Interviewer: The target is a DUF7668 domain-containing protein from an unclassified Pseudomonas: MRVLPHEASKELLSIITLLTNGQYQKIESLTSKGGLTADEMCRAIDDYGQKLTTPTSEELNSSIDAIKINCSNKEAWSIQLPLWTEEEGESDLTLEVTVTLSNGDGIQIQIENIHIL

The starting nanobody, numbered sequentially, is: DVQLVESGGGLVQPGGSLRLSCAASGRTISNHLVGWFRQAPGKAREFVVAIYREVPFNDAVSLEGRFTISRDNAKNTVYLQINSLRPEDTAVYYCASAPYFVLDLIGDADEYDYWGQGTLVTVSS

Predicted structure:
């Protein structure tokens, strides 16, 4: 079972920081088409109703649940990770993403969902 | 395993424009962070602008809207359009790229793995 590359977790932390700051349009521009739009991300977080905070790298890395996707042509990972809030710390609100590795050409991230598990 | 070659530098008059090119070989850089840095004689290297995917990242100090970054993924090339050139823009301009990066550190030269040799822009007085 392969471990998710450390650089992918760095890019995920960047996405979480943007979510915490409400910069949903920037996230939509930085991530793959077919994922959540800025409006969908905004609605999911507003519906949850708690203020997001950014975890440390250590907190993020210890909370990631990553499953390698069986794809013949690309290395890809299905990732679930909790979002953090001011009142809860690690919360039930979960970010789901697909990370695709492009053979040394960088990392592509698609935002699949934000929801309570 | 990525080679970057800048071109398009030269001597220009104040108020003129230049378009610098950064052509990449060895690997596709379409999903890399690509940045432009410059170094004037006797000065430290400074960040100018970067692009990741479709999003430019600017440093407000250097930019009064005169520097525009763009990319052409079909040509594996990134461009820097410099308008309203001033004598203080005289510098060697470097292209740099990184396949992985921390968003808060895109202005830090240490975040970039691959560097070009630079192209000289001279703005005459």
């Amino acid at each position: 079972m392969r471990v998710l590359p450390h650089e992918a977790s760095k890019e995920l932390l960047s996405i979480i920081t943007l979510l915490t700051n409400g910069q949903y349009q920037k996230i939509e521009s930085l991530t793959s088409k077919g994922g959540l739009t800025a409006d969908e991300m905004c609605r999911a977080i507003d519906d949850y109703g708690q203020k997001l905070t950014t975890p440390t790298s250590e907190e993020l890395n210890s909370s990631i649940d990553a499953i390698k996707i069986n794809c013949s042509n690309k290395e890809a990972w299905s990732i679930q990770l909790p979002l953090w809030t001011e009142e809860e710390g690690e919360s039930d609100l979960t970010l789901e993403v697909t990370v695709t590795l492009s053979n040394g050409d960088g990392i592509q991230i698609q935002i699949e969902n934000i929801h309570i598990l | 395993d990525v080679q970057l070659v800048e071109s398009g530098g030269g001597l220009v008059q104040p108020g003129g424009s230049l378009r610098l090119s950064c052509a990449a070989s060895g690997r596709t850089i379409s999903n890399h962070l690509v940045g432009w840095f410059r170094q004037a004689p006797g000065k430290a290297r400074e960040f100018v602008v970067a692009i990741y995917r479709e999003v430019p990242f600017n440093d407000a100090v250097s930019l009064e809207g005169r520097f525009t970054i763009s990319r052409d993924n079909a040509k594996n090339t990134v461009y820097l359009q410099i308008n309203s050139l001033r004598p203080e823009d005289t510098a060697v301009y470097y292209c740099a790229s990184a396949p992985y990066f921390v968003l808060d550190l895109i202005g830090d030269a240490d975040e970039y793995d691959y560097w070009g040799q630079g192209t000289l822009v001279t703005v005459s007085s």

Designer: Every structure and change in binding here is computed, not measured.

Interviewer: Consider R27K, H32W and P99R. The binder's Arg27 and His32 hydrogen-bond to the target's Asn103–Gly104 backbone, while its Pro99 grazes target Ile107. Does this raise, lower or preserve binding?

Designer: It lowers predicted binding, and no reliable pose emerges. Tryptophan and arginine may crowd the site, but no single swap can be blamed.

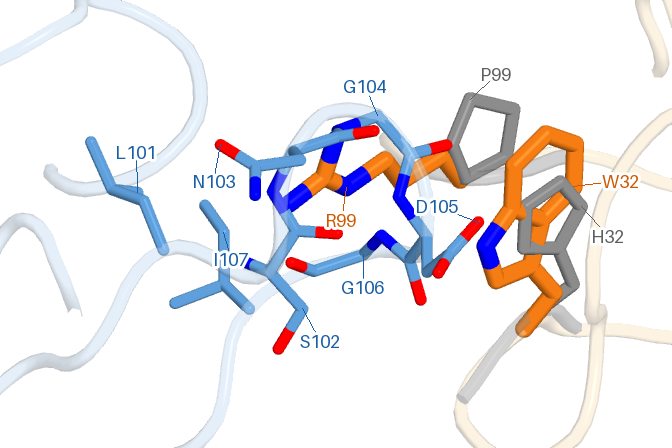
P99R and H32W overlaid on the parent's pose near target Gly104–Ile107, with old side chains gray, new ones orange and target residues blue. Dashes in these pictures mark polar contacts in a single prediction; the text follows the consensus of the predictions, so the two can differ.

Interviewer: In CDR3, Val102 rests against target Lys10. How would binding shift with V102A?

Designer: It is predicted to strengthen, making this variant the parent. Alanine keeps that contact, while binder Phe101 gains target Ser14 and binder Leu103 gains target Thr17. A smaller side chain may let the loop settle closer.

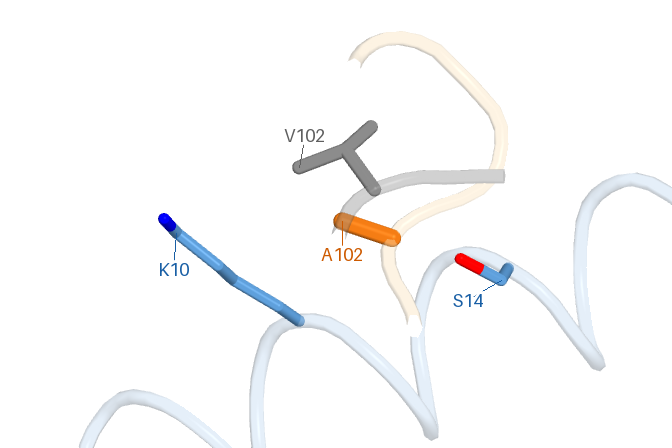
V102A beside target Lys10 and Ser14.

Interviewer: CDR2's Tyr52 hydrogen-bonds to the target's Glu11 and Ile107 backbone and leans on its Leu30. How does Y52N affect the favourability of binding?

Designer: It goes down sharply in the prediction, with no dependable pose. Asparagine is probably too short to span those partners.

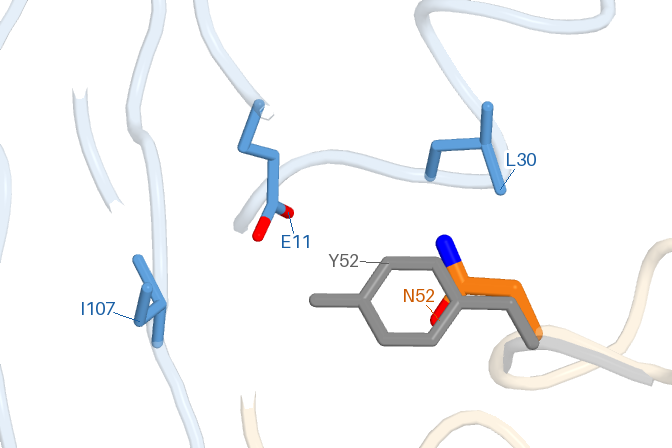
Y52N overlaid on the parent's pose near target Glu11, Leu30 and Ile107.

Interviewer: Ala102 touches target Lys10. After A102P, does the binder attach better?

Designer: No, it is predicted to attach far less well, and its placement becomes uncertain. Proline's rigid backbone may distort the loop.

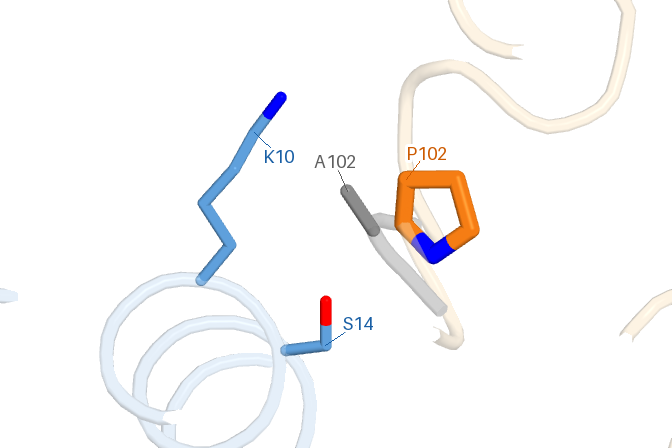
A102P near target Lys10 and Ser14.

Interviewer: Arg27 pairs with target Asp105, and Tyr52 bonds to target Glu11. If R27L and Y52R were the only differences, would binding stay the same?

Designer: No, predicted binding increases, and both carry forward. Arg52 forms a salt bridge with target Glu11 and keeps tyrosine's other partners. Leu27 only skims target Asp105, which binder Thr28 now hydrogen-bonds. The new charge pair plausibly helps, though neither swap is isolated.

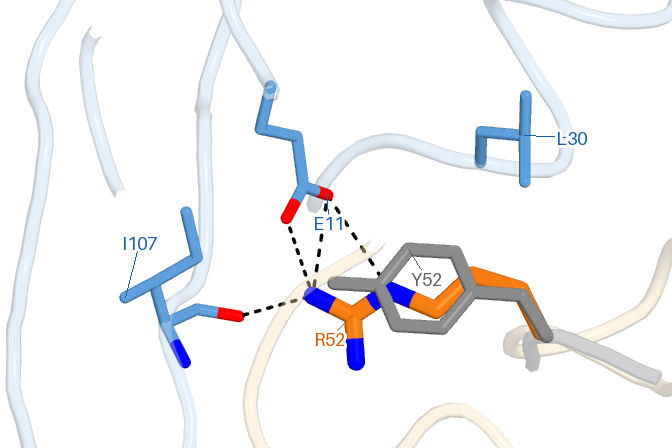
Y52R among target Glu11, Leu30 and Ile107.

Interviewer: Consider F101H. Phe101 lies against target Glu11, Ser14 and Leu30, its backbone bonding to that glutamate. Does binding rise, fall or hold?

Designer: It falls steeply in the prediction, without a trustworthy pose. Histidine may be too polar beside the target's leucine.

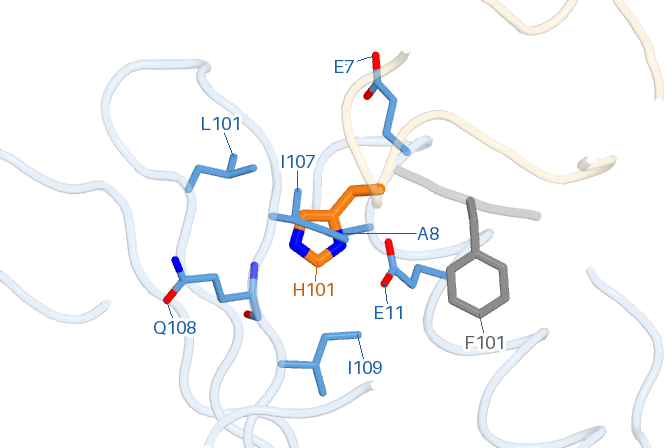
F101H overlaid on the parent's pose near target Glu7, Glu11 and Ile107.

Interviewer: Thr28 hydrogen-bonds to target Asp105, and Tyr100 covers target Glu7 and Ile107. How would binding shift with T28I and Y100R?

Designer: It is expected to weaken. Ile28 touches the aspartate without bonding, and Arg100 keeps the glutamate but loses the isoleucine. Either loss could matter.

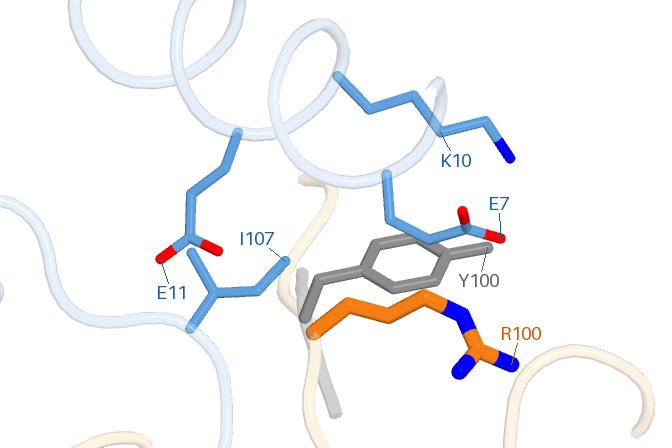
Y100R near target Glu7, Lys10 and Ile107.

Interviewer: Arg52 pairs with target Glu11, Pro99 bonds backbone to backbone with target Ile107, and Glu111 pairs with target Lys10. How do R52S, P99S and E111L affect favourability?

Designer: It is computed to go down. Both salt bridges and the backbone bond disappear, which probably outweighs binder Tyr100's new contact with target Lys10.

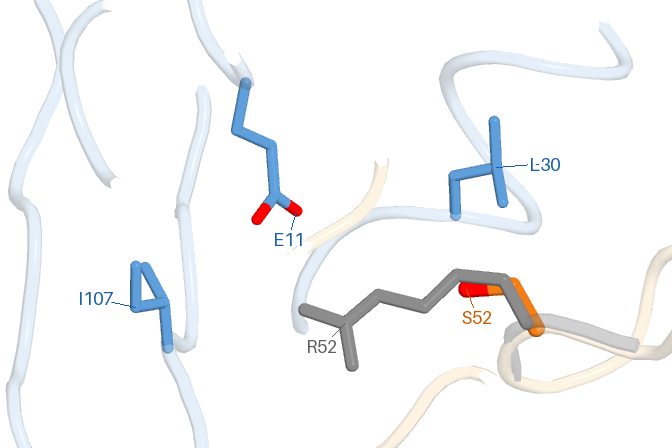
R52S near target Glu11, Leu30 and Ile107.

Interviewer: Thr28 bonds to target Asp105, and Leu103 nestles against the target's helix at Ser14, Thr17 and Leu18. After T28L and L103W, does the binder attach better?

Designer: No, predicted attachment is far poorer, with no settled pose. Leucine lacks threonine's hydroxyl, and tryptophan may overfill the helix patch.

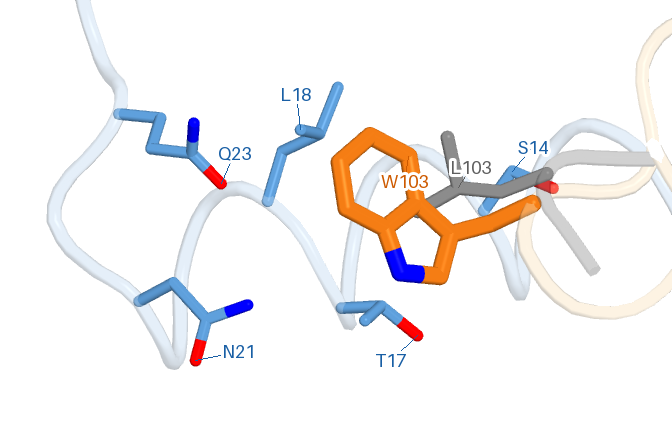
L103W near target Ser14, Thr17 and Leu18.

Interviewer: Arg53 hydrogen-bonds to the target's Leu30 backbone, while Thr28 and Tyr100 meet the partners already described. With only T28S, R53K and Y100R, would binding stay the same?

Designer: No, predicted binding decreases. Ser28 hardly reaches target Asp105, Lys53 loses the hydrogen bond, and Arg100 again misses target Ile107. Similar chemistry at 28 and 53 seems insufficient to preserve the geometry.

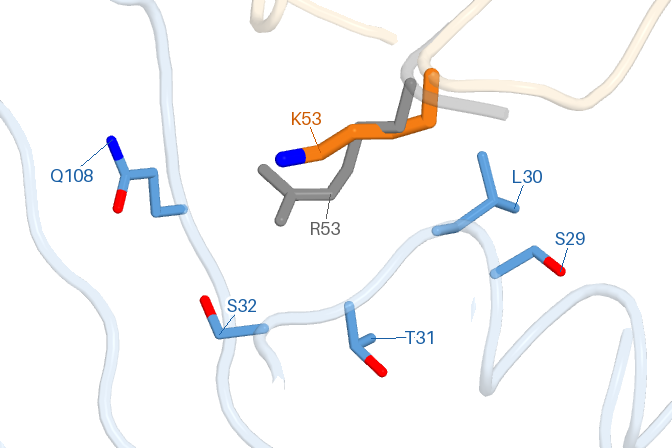
R53K near target Ser29, Leu30 and Thr31.

Interviewer: Consider Y100F and F101L, where the binder's rings meet target Glu7 and Ile107, and Glu11 and Leu30, respectively. Does binding rise, fall or hold?

Designer: Predicted binding falls a long way, and no credible pose appears. Both swaps look mild, and contacts don't explain the drop.

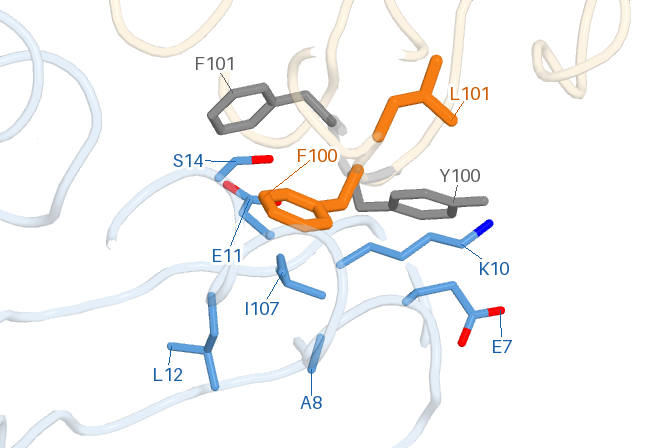
Y100F and F101L overlaid on the parent's pose near target Glu7, Glu11 and Ser14.

Interviewer: Asn31 hydrogen-bonds to target Asp105 and Gln108, and Arg53 to target Leu30. How would binding shift with N31V and R53Y?

Designer: The prediction hardly shifts, so the parent stays. Both newcomers still touch those residues, and binder Tyr100 gains target Lys10. Packing may offset the lost hydrogen bonds.

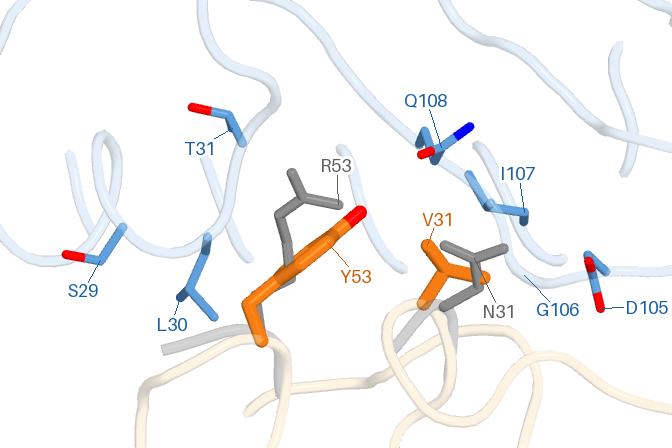
N31V and R53Y near target Leu30, Asp105 and Gln108.

Interviewer: Phe101 sits against target Glu11, Ser14 and Leu30. How does F101I affect favourability?

Designer: It goes down sharply in the prediction, leaving the pose unresolved. Isoleucine is also hydrophobic, so shape probably matters too.

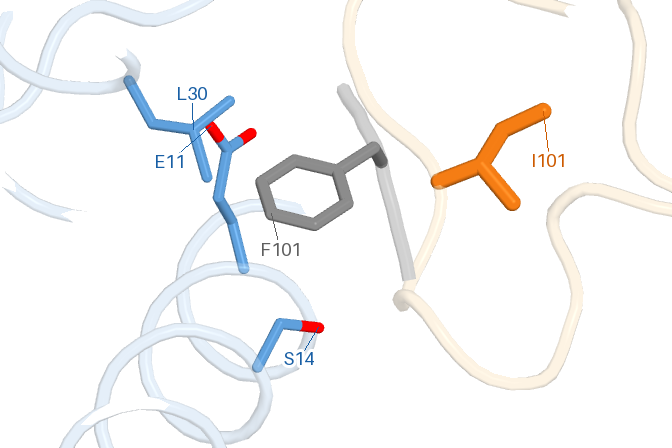
F101I overlaid on the parent's pose near target Glu11, Ser14 and Leu30.

Interviewer: Asn31 bonds to target Asp105 and Gln108, Glu54 brushes target Ser29, and Pro99 bonds to target Ile107. After N31D, E54D and P99G, does the binder attach better?

Designer: Yes, it is predicted to, and this becomes the parent. Asp31 hydrogen-bonds to target Ser102 and Gln108, Asp54 stays peripheral, and Gly99 keeps the backbone bond. Binder Tyr100 gains target Lys10, though binder Thr28 loses a bond to target Asp105. Glycine may relax the loop, but the credit cannot be divided.

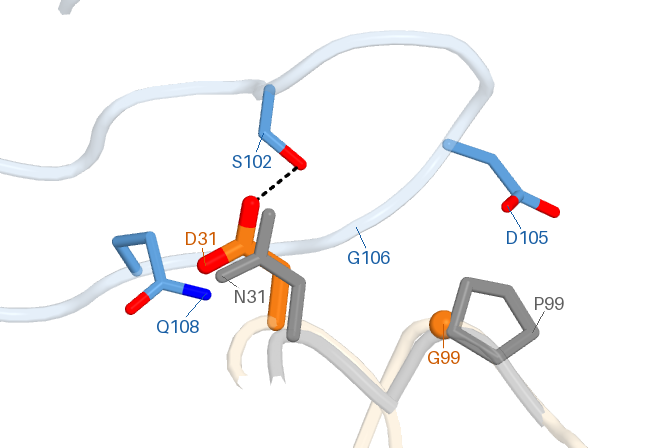
N31D and P99G near target Ser102, Asp105 and Gln108.

Interviewer: Tyr100 now touches target Glu7 and Lys10, and Phe101 still meets target Glu11 and Leu30. With only Y100P and F101Y, would binding stay the same?

Designer: No, predicted binding decreases greatly, with no convincing pose. Proline may kink the loop, or the added hydroxyl at 101 may not fit.

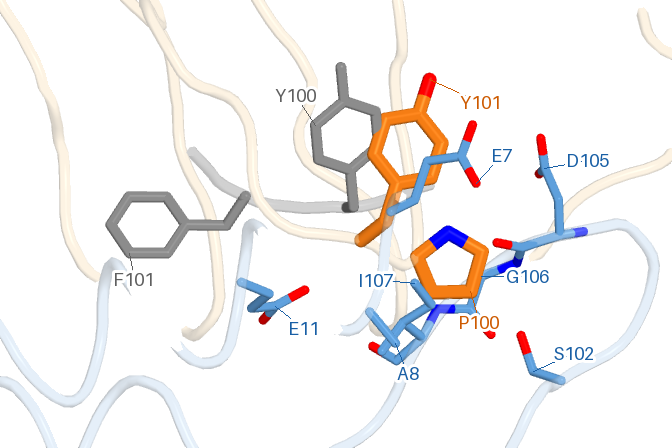
Y100P and F101Y overlaid on the parent's pose near target Glu7, Glu11 and Ile107.

Interviewer: Consider F101L alone, replacing the ring against target Glu11, Ser14 and Leu30. Does binding rise, fall or hold?

Designer: It falls heavily in the prediction, and the pose is doubtful. In this loop, leucine apparently cannot stand in for the ring.

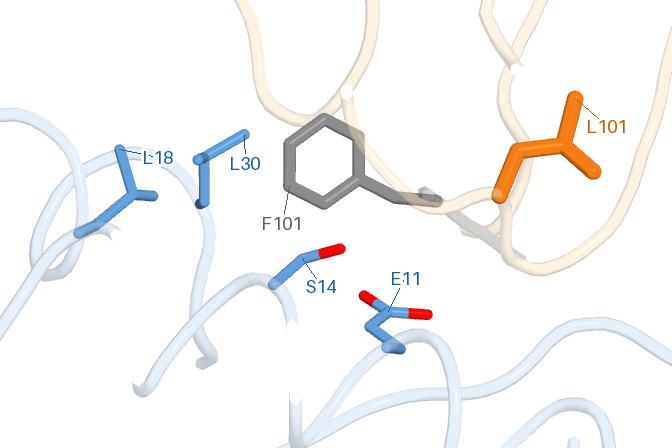
F101L near target Glu11, Ser14 and Leu30.

Interviewer: How would binding shift with A98S, F101L and A109P? Phe101 has those same partners, and neither alanine steadily touches the target.

Designer: It is predicted to strengthen, so all three carry forward. Leu101 keeps the ring's partners and adds a backbone bond to target Ser14, while binder Arg53 bonds to target Ser29's backbone. Ser98 and Pro109 make no lasting target contact. Since F101L alone fares badly, one or both probably shape CDR3 to accommodate leucine.

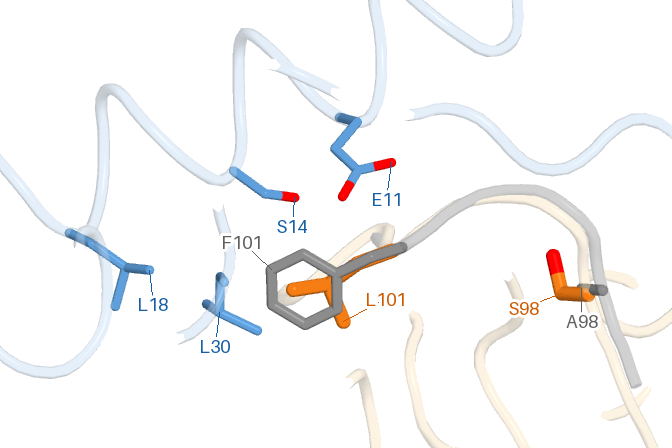
F101L and A98S near target Glu11, Ser14 and Leu30.

Interviewer: Which design is best overall?

Designer: That last variant, predicted to bind far better than the start: DVQLVESGGGLVQPGGSLRLSCAASGLTISDHLVGWFRQAPGKAREFVVAIRRDVPFNDAVSLEGRFTISRDNAKNTVYLQINSLRPEDTAVYYCASSGYLALDLIGDPDEYDYWGQGTLVTVSS

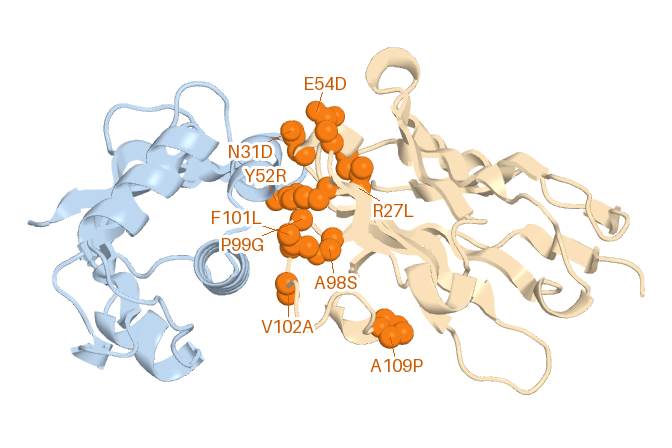
The final complex, target pale blue and binder pale orange, with changed side chains as orange spheres.

Interviewer: What does this target want from a binder?

Designer: The predictions favor a long side chain at binder position 52, with arginine pairing with target Glu11 and reaching the Ile107 backbone. The binder's Arg53, Val55 and Phe57 gather around target Leu30, and its Asp31 bonds to target Gln108.

In CDR3, they favor Gly99 against the target's strand, Tyr100 over target Glu7 and Lys10, a small Ala102, Leu103 on the helix and Glu111 pairing with target Lys10. Position 101 suits phenylalanine, or leucine when accompanied by Ser98 and Pro109.

They disfavor short side chains at 52, proline at 102, and histidine or isoleucine at 101. Arginine or proline at 100, tryptophan at 103 and replacements for Thr28 also look unpromising, though those appear only alongside other swaps.